Designing a minibinder against ATP synthase subunit delta

The target is ATP synthase subunit delta from Betaproteobacteria.

Target sequence: MAELTTVARPYGEAVFRAAVEAGSVAAFGDALFVLGATADDPQAAALLGNPKVTVTEKVAVLSAPAGALAMPVANLLTMLIESGKASLLPFIAEHFAKLQREHEGVVKATITSAMVLSDADKVGLVEALGRKYGKRVEAVVVVDAELIGGARVQIGDDVIHASVRDTLDQMKQALTA

Starting binder sequence: PSPAERFEMIREEVRRKLAKYKKVFAGDPETLSELLGLEAEYLAVPEGDMPVLLEVDSKIEALYLYFMMTKAQ

Predicted complex (target, then binder):
């Protein structure tokens, strides 16, 4: 739900601030990924909704797949369970992962193309984008036959347009400038 | 309770939380400054706008979580 994503964002940002200060972003991210996946499991969700299960028992079950949790992550889990907000965990984990990619200098690019791109064209565009933005680029190619004018690249807040295959070469050259 | 009554209940709860956290953060000017900014957001929440109220509440709770993770002894 869009409301859950919005409500979860501040928690993801708070935990990310703590992870950076601790120098443990990767470890926090790994733990949060497991906690988010566990909270999405139907059996875990049923446990979380059971009023006869104590907070301590819920924390133990949810944390078991992740193993020993760093204190800040354990505190987050306990706080969410105590307030009945454990359903936010998947959304918190997703937002943390987004922040982690940005922190590590990885940016997501969506390449929407009227035609299937060859592997060489995709690699060339990803490399050109990486050089222009000074970051590693993770690209997803979406083929949209109804797209008029070739290809569109969405990367961060920027949109780059190309209209035909020959223009892809021009786009690669423009990105290298 | 009615939607208006639920909004007022949560708004009053957030007000009490802000007062409590001002005391908790009193020894840490940086965190207190952040909380005062969130209080301004809280005061600007339009009447009956539950989504905006819940978002501000989550920011206030997240600030408390951050303080407990990094600065509380």
């Amino acid at each position: 739900m869009a409301e859950l994503t919005t409500v979860a964002r501040p928690y993801g940002e708070a935990v990310f601030r703590a992870a950076v200060e601790a120098g443990s972003v990767a470890a926090f991210g790994d733990a949060l990924f497991v906690l988010g996946a566990t909270a999405d499991d139907p059996q875990a969700a049923a446990l979380l909704g059971n009023p006869k299960v104590t907070v301590t028992e819920k924390v133990a079950v949810l944390s078991a797949p992740a193993g020993a949790l760093a204190m800040p992550v354990a505190n987050l889990l306990t706080m969410l369970i105590e307030s009945g907000k454990a359903s936010l965990l998947p959304f918190i984990a997703e937002h943390f992962a987004k922040l982690q990619r940005e922190h590590e200098g990885v940016v997501k690019a969506t390449i929407t193309s009227a035609m299937v791109l060859s592997d060489a064209d995709k690699v060339g565009l990803v490399e050109a984008l990486g050089r222009k933005y000074g970051k590693r680029v993770e690209a997803v190619v979406v083929v949209d036959a109804e797209l008029i004018g070739g290809a569109r690249v969405q990367i961060g807040d920027d949109v780059i347009h190309a209209s035909v295959r020959d223009t892809l070469d021009q786009m690669k050259q423009a990105l290298t400038a | 309770p009615s939607p208006a009554e639920r909004f007022e209940m949560i708004r009053e709860e957030v007000r009490r939380k802000l007062a409590k956290y001002k005391k908790v953060f009193a020894g840490d000017p940086e965190t207190l400054s952040e909380l005062l900014g969130l209080e301004a957001e809280y005061l600007a929440v339009p009447e009956g706008d539950m989504p905006v109220l819940l978002e501000v509440d989550s920011k206030i709770e997240a600030l408390y979580l951050y303080f407990m993770m990094t600065k509380a002894q």

Every structure and binding outcome here is computed, and none has been measured.

The first candidate carries E8R and is predicted to weaken binding relative to the baseline, the best design so far, which at this point is the starting binder. Position 8 lies in binder helix 1, where neither glutamate nor arginine holds a contact with the target, so the contacts do not explain the loss. The mutation is dropped.

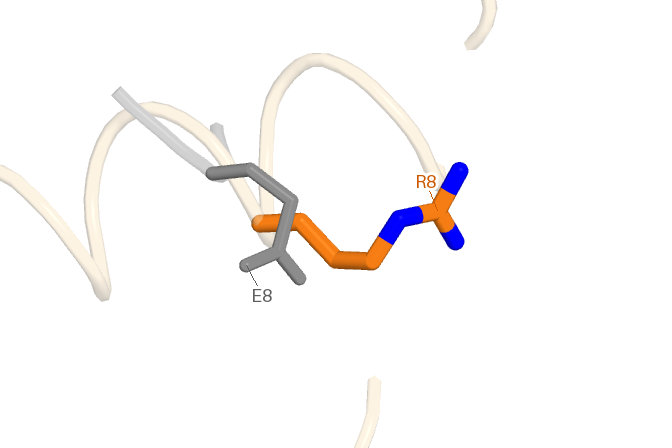
E8R, with the old side chain in gray and the new in orange; target residues, blue in close-ups, are too distant to appear here. Dashes in these pictures mark polar contacts in a single prediction; a bond that most other predictions lack is treated as absent in the text.

D57N+Y66L, both in helix 3, is expected to reduce affinity sharply and is discarded. Binder Tyr66 lies against target Arg17 and Glu21 and hydrogen bonds to Glu21, whereas leucine keeps only Arg17. The salt bridge from binder Glu34 to target Arg17 also goes, although binder Ser58 and Glu61 gain contacts. Residue 57 merely grazes target Lys85 in either form, making the lost tyrosine the likelier cause.

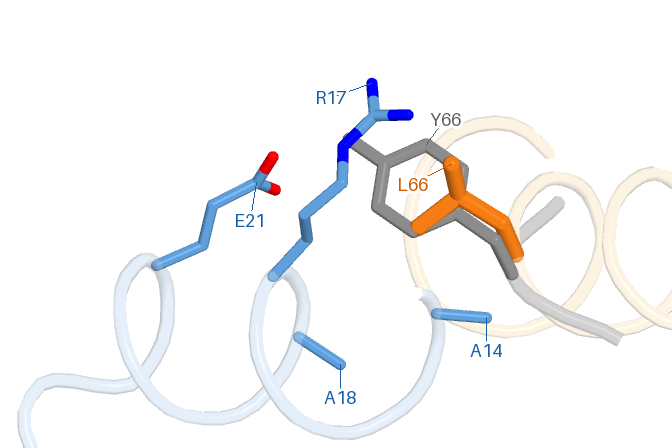
Y66L beside target Ala14, Arg17, Ala18 and Glu21.

With L63M, predicted binding weakens and the baseline stands. Neither side chain at this helix 3 position steadily touches the target, so the effect may be indirect. Alongside some gains elsewhere, binder Glu34 loses its salt bridge, and binder Lys17 approaches the similarly charged target Lys85.

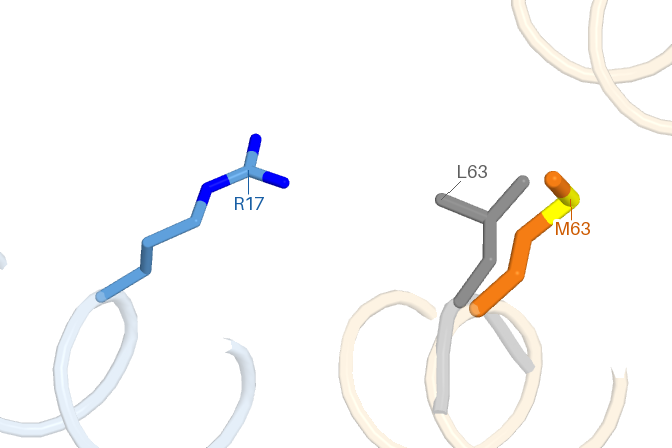
L63M with target Arg17.

E61L+M69A is predicted to weaken binding greatly and is set aside. In the baseline, binder Glu61 rests on target Tyr11, and binder Met69 lies against the nonpolar target residues Val15, Ala18 and Pro72. Alanine probably leaves that patch uncovered, but the candidate cannot be placed reliably on the target, and either mutation could be responsible.

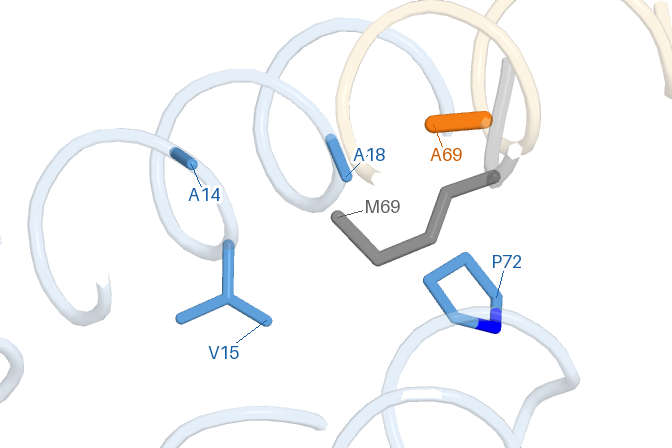
M69A among target Ala14, Val15, Ala18 and Pro72.

M69F alone also brings a large fall in expected affinity, so methionine stays. Again no dependable bound structure emerges. Phenylalanine is hydrophobic too, which suggests that shape matters here: a flexible methionine can settle where a rigid ring may not.

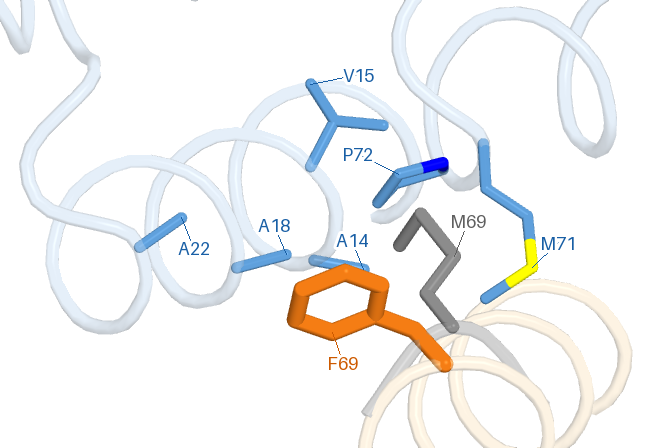
M69F with nearby target residues, including Val15, Ala18 and Pro72.

T70D is predicted to weaken binding severely and is not kept. Binder Thr70, near the end of helix 3, touches target Ala18, while aspartate puts a negative charge close to target Glu21. Repulsion plausibly outweighs the contacts gained elsewhere with target Tyr11 and Lys85.

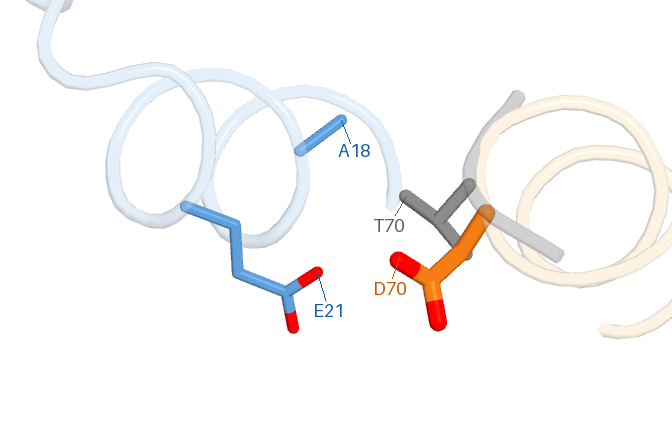
T70D next to target Ala18 and Glu21.

For Y66M, expected affinity is much reduced, and the baseline is unchanged. The candidate has no trustworthy placement to inspect. Methionine lacks both the ring that lay against target Arg17 and Glu21 and a hydroxyl to donate to Glu21, which may account for the result.

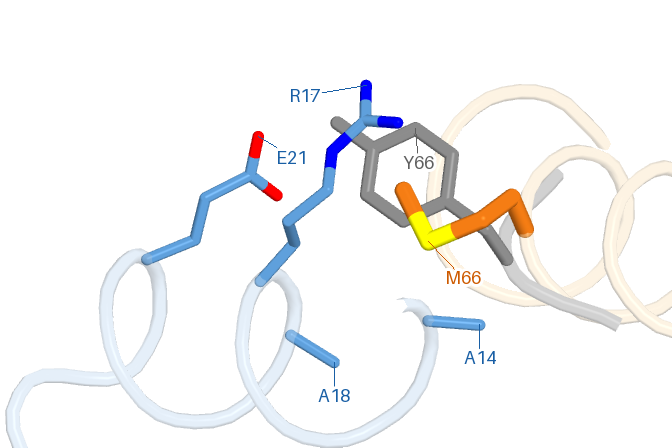
Y66M with target Ala14, Arg17, Ala18 and Glu21.

T70N is predicted to strengthen binding and becomes the baseline. Asparagine gives up threonine's contact with target Ala18 and only brushes target Pro72, but the whole binder shifts. Binder Glu55 and Ser58 leave target Thr6 and Val7, while binder Glu61 settles onto target Pro10 and binder Leu65 onto Pro10 and Tyr11. The benefit seems to come from this new seating more than from asparagine's own contacts.

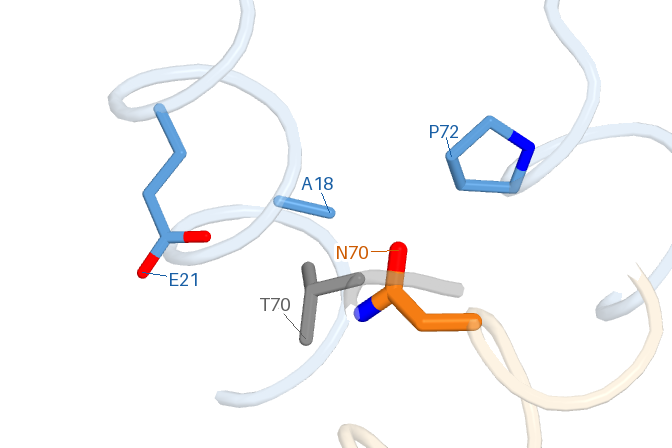
T70N near target Ala18, Glu21 and Pro72.

On this baseline, Y66T is expected to reduce affinity greatly and is dropped. Binder Tyr66 now spans target Ala14, Arg17, Ala18 and Glu21. Threonine keeps Ala14 and Arg17 but loses the rest, including the hydrogen bond to Glu21. A hydroxyl on so short a side chain apparently cannot reach.

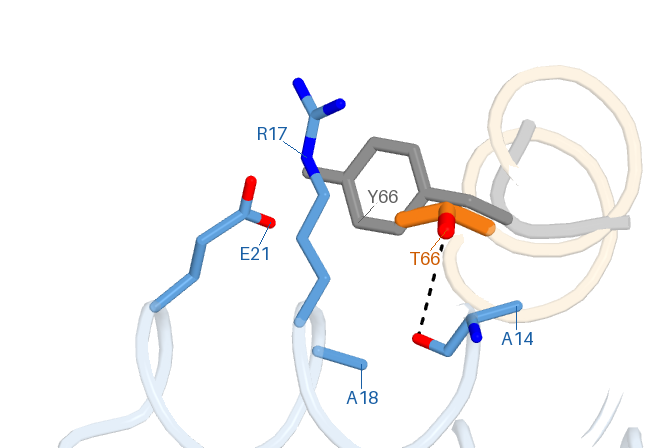
Y66T facing target Ala14, Arg17, Ala18 and Glu21.

S58A strongly weakens predicted binding, and serine is retained. Binder Ser58 only skims target Arg9 and Pro10, whereas alanine nestles against Val7, Pro10 and Tyr11. However, the binder moves again: its Glu61 and Leu65 come off target Pro10, its Glu34 loses the salt bridge, and its Lys17 nears target Lys85. Closer local packing appears to cost a better overall fit.

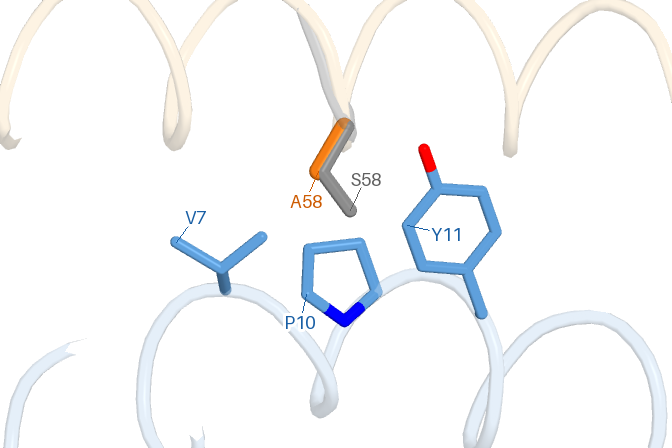
S58A with target Val7, Pro10 and Tyr11, the old binder overlaid on the new pose.

K20R+L65I is expected to enhance affinity, and both mutations join the baseline. Binder residue 20, in helix 1, has no lasting target contact before or after. Binder Ile65 keeps leucine's contacts with target Pro10 and Tyr11 and adds Ala14. Its branch near the backbone may suit this nonpolar surface, though a contribution from Arg20 cannot be excluded.

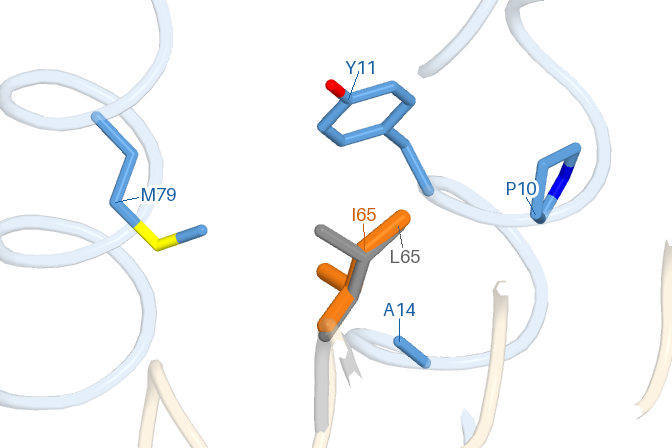
L65I among target Pro10, Tyr11, Ala14 and Met79.

I65M is predicted to weaken binding, so isoleucine remains. Methionine holds on to target Tyr11 but not Pro10 or Ala14, and binder Gln73 loses its contact with target Met71. A compact, branched side chain seems to cover this patch better than a long, unbranched one.

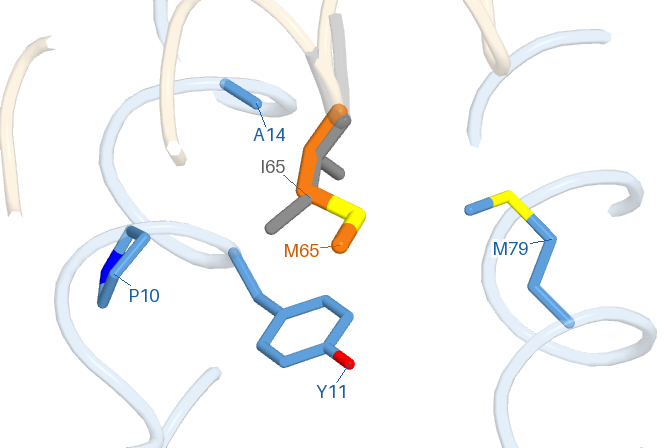
I65M with target Pro10, Tyr11, Ala14 and Met79.

N70T, which restores the starting residue, is expected to enhance affinity and is carried forward. Threonine now rests against target Pro72, which asparagine hardly reached, and this may be the source of the gain. Binder Gln73 again leaves target Met71, so that contact looks dispensable. In the starting design Thr70 met target Ala18 instead: a residue's value can depend on its neighbors and on how the binder sits.

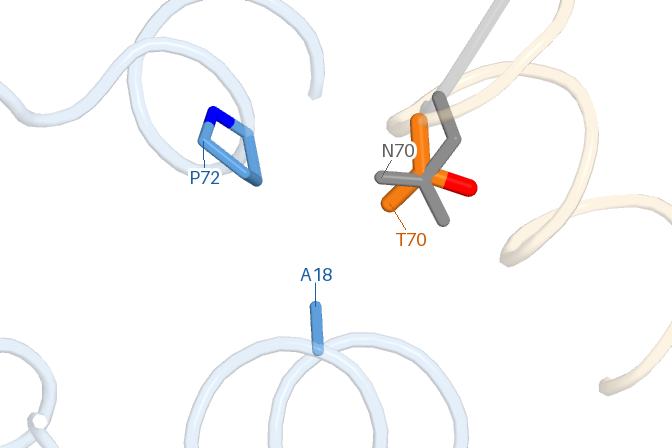
N70T beside target Ala18 and Pro72.

With M68D+Q73D, expected affinity is reduced, and neither mutation is kept. Binder residue 68 still touches target Met79, but now sets a carboxylate against a nonpolar side chain, probably at the cost of shedding water. At the binder's tail, Asp73 loses glutamine's faint contact with target Asn75. The two effects cannot be separated.

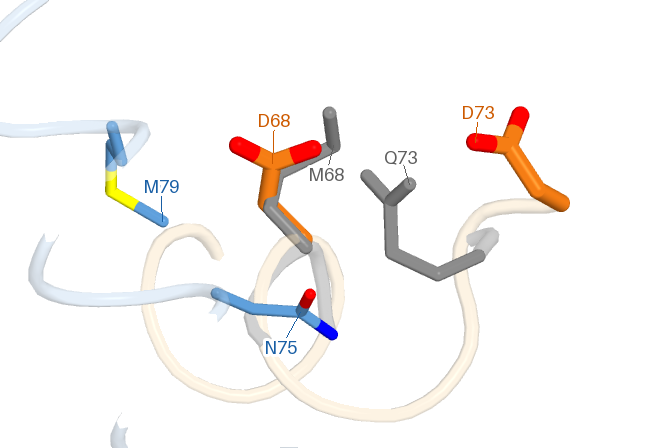
M68D+Q73D with target Asn75 and Met79.

E34A+M69F is predicted to weaken binding greatly and is discarded. Alanine removes the salt bridge from binder helix 2 to target Arg17. Phenylalanine keeps methionine's contacts with target Ala14, Val15, Pro72 and Leu76 and adds packing against Ala18 and Asn75, while binder Thr70 comes off Pro72. Both the lost charge pair and the bulky ring may contribute, and touching more of the target does not compensate.

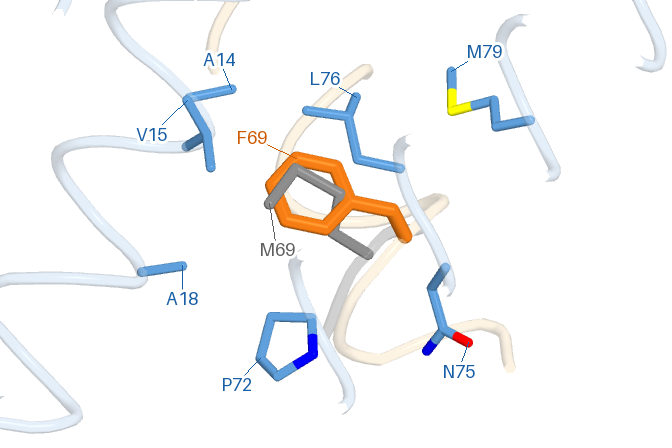
M69F surrounded by target residues including Ala14, Val15, Pro72 and Leu76.

Y66R produces a steep drop in expected affinity, leaving the baseline in place. Arginine still touches target Ala14 and Arg17, but forms no salt bridge with Glu21 to replace tyrosine's hydrogen bond. Its positive charge instead lies near target Arg17, where repulsion is likely.

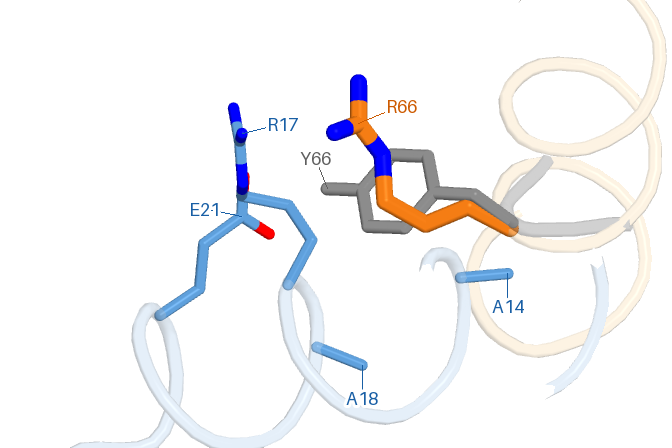
Y66R alongside target Ala14, Arg17, Ala18 and Glu21.

E55S+A62L is predicted to weaken binding sharply and is also set aside. Serine loses the salt bridge that binder Glu55 now makes with target Arg9. Binder Ala62 sits on target Pro10, whereas leucine meets Glu13 and Ala14. Binder Tyr66 also loses target Ala14, and binder Met69 loses target Pro72. The larger residue may prop the helices apart, though the missing salt bridge could matter as much.

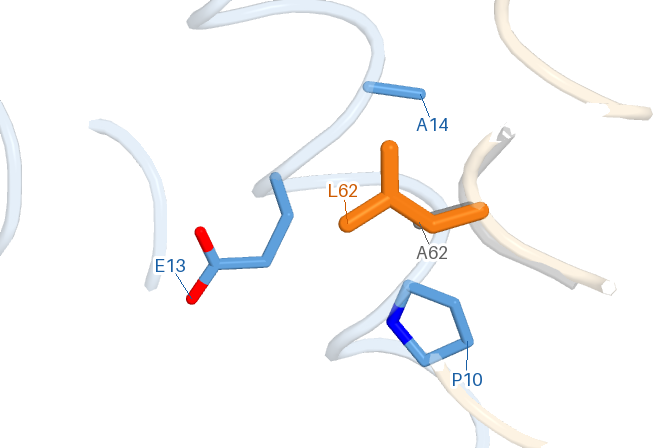
A62L with target Pro10, Glu13 and Ala14.

E61K leaves predicted binding essentially unchanged, and the baseline keeps glutamate. Both side chains lie against target Pro10, suggesting that this contact uses their hydrocarbon stems and depends little on charge.

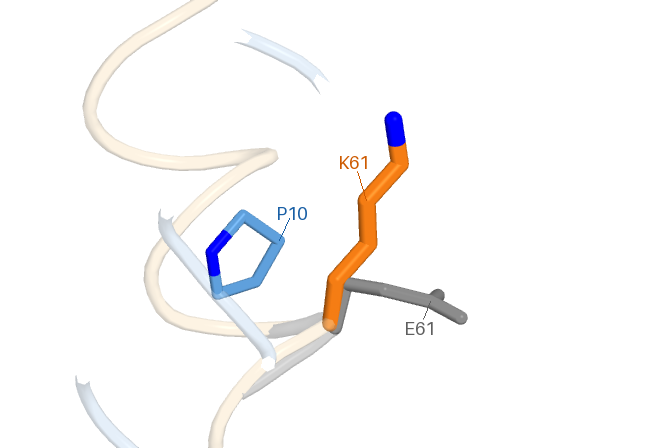
E61K next to target Pro10.

The best design overall is the starting binder with K20R+L65I, position 70 having returned to threonine. It is predicted to bind far more strongly than the start, with a confidently modelled interface.

Final binder sequence: PSPAERFEMIREEVRRKLARYKKVFAGDPETLSELLGLEAEYLAVPEGDMPVLLEVDSKIEALYIYFMMTKAQ

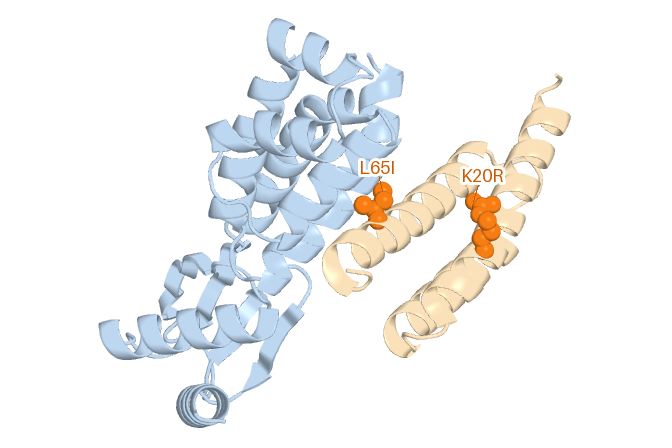
The final complex, with the target pale blue, the binder pale orange and the side chains that differ from the start as orange spheres.

The predictions favor a binder that lays helix 3 along the target's nonpolar surface, from Pro10 and Tyr11 through Ala14 and Val15 to Pro72, Leu76 and Met79. On the binder, they favor a small Ala62, a branched Ile65, a nonpolar Met68, a flexible Met69 and a neutral Thr70, although the evidence at 62 and 68 comes only from paired mutations. Binder Tyr66 is the clearest preference: its ring covers the target from Ala14 to Glu21, its hydroxyl bonds to Glu21, and every candidate replacing it fares far worse. Acidic binder residues at 34 and 55 pair with target Arg17 and Arg9, while position 61 accepts either glutamate or lysine.

The predictions disfavor like charges beside target Arg17 or Glu21, phenylalanine at binder position 69, and probably bulk at 62 or an acid at 68. They also caution against changes such as S58A, which add local contacts but move the rest of the helix out of place.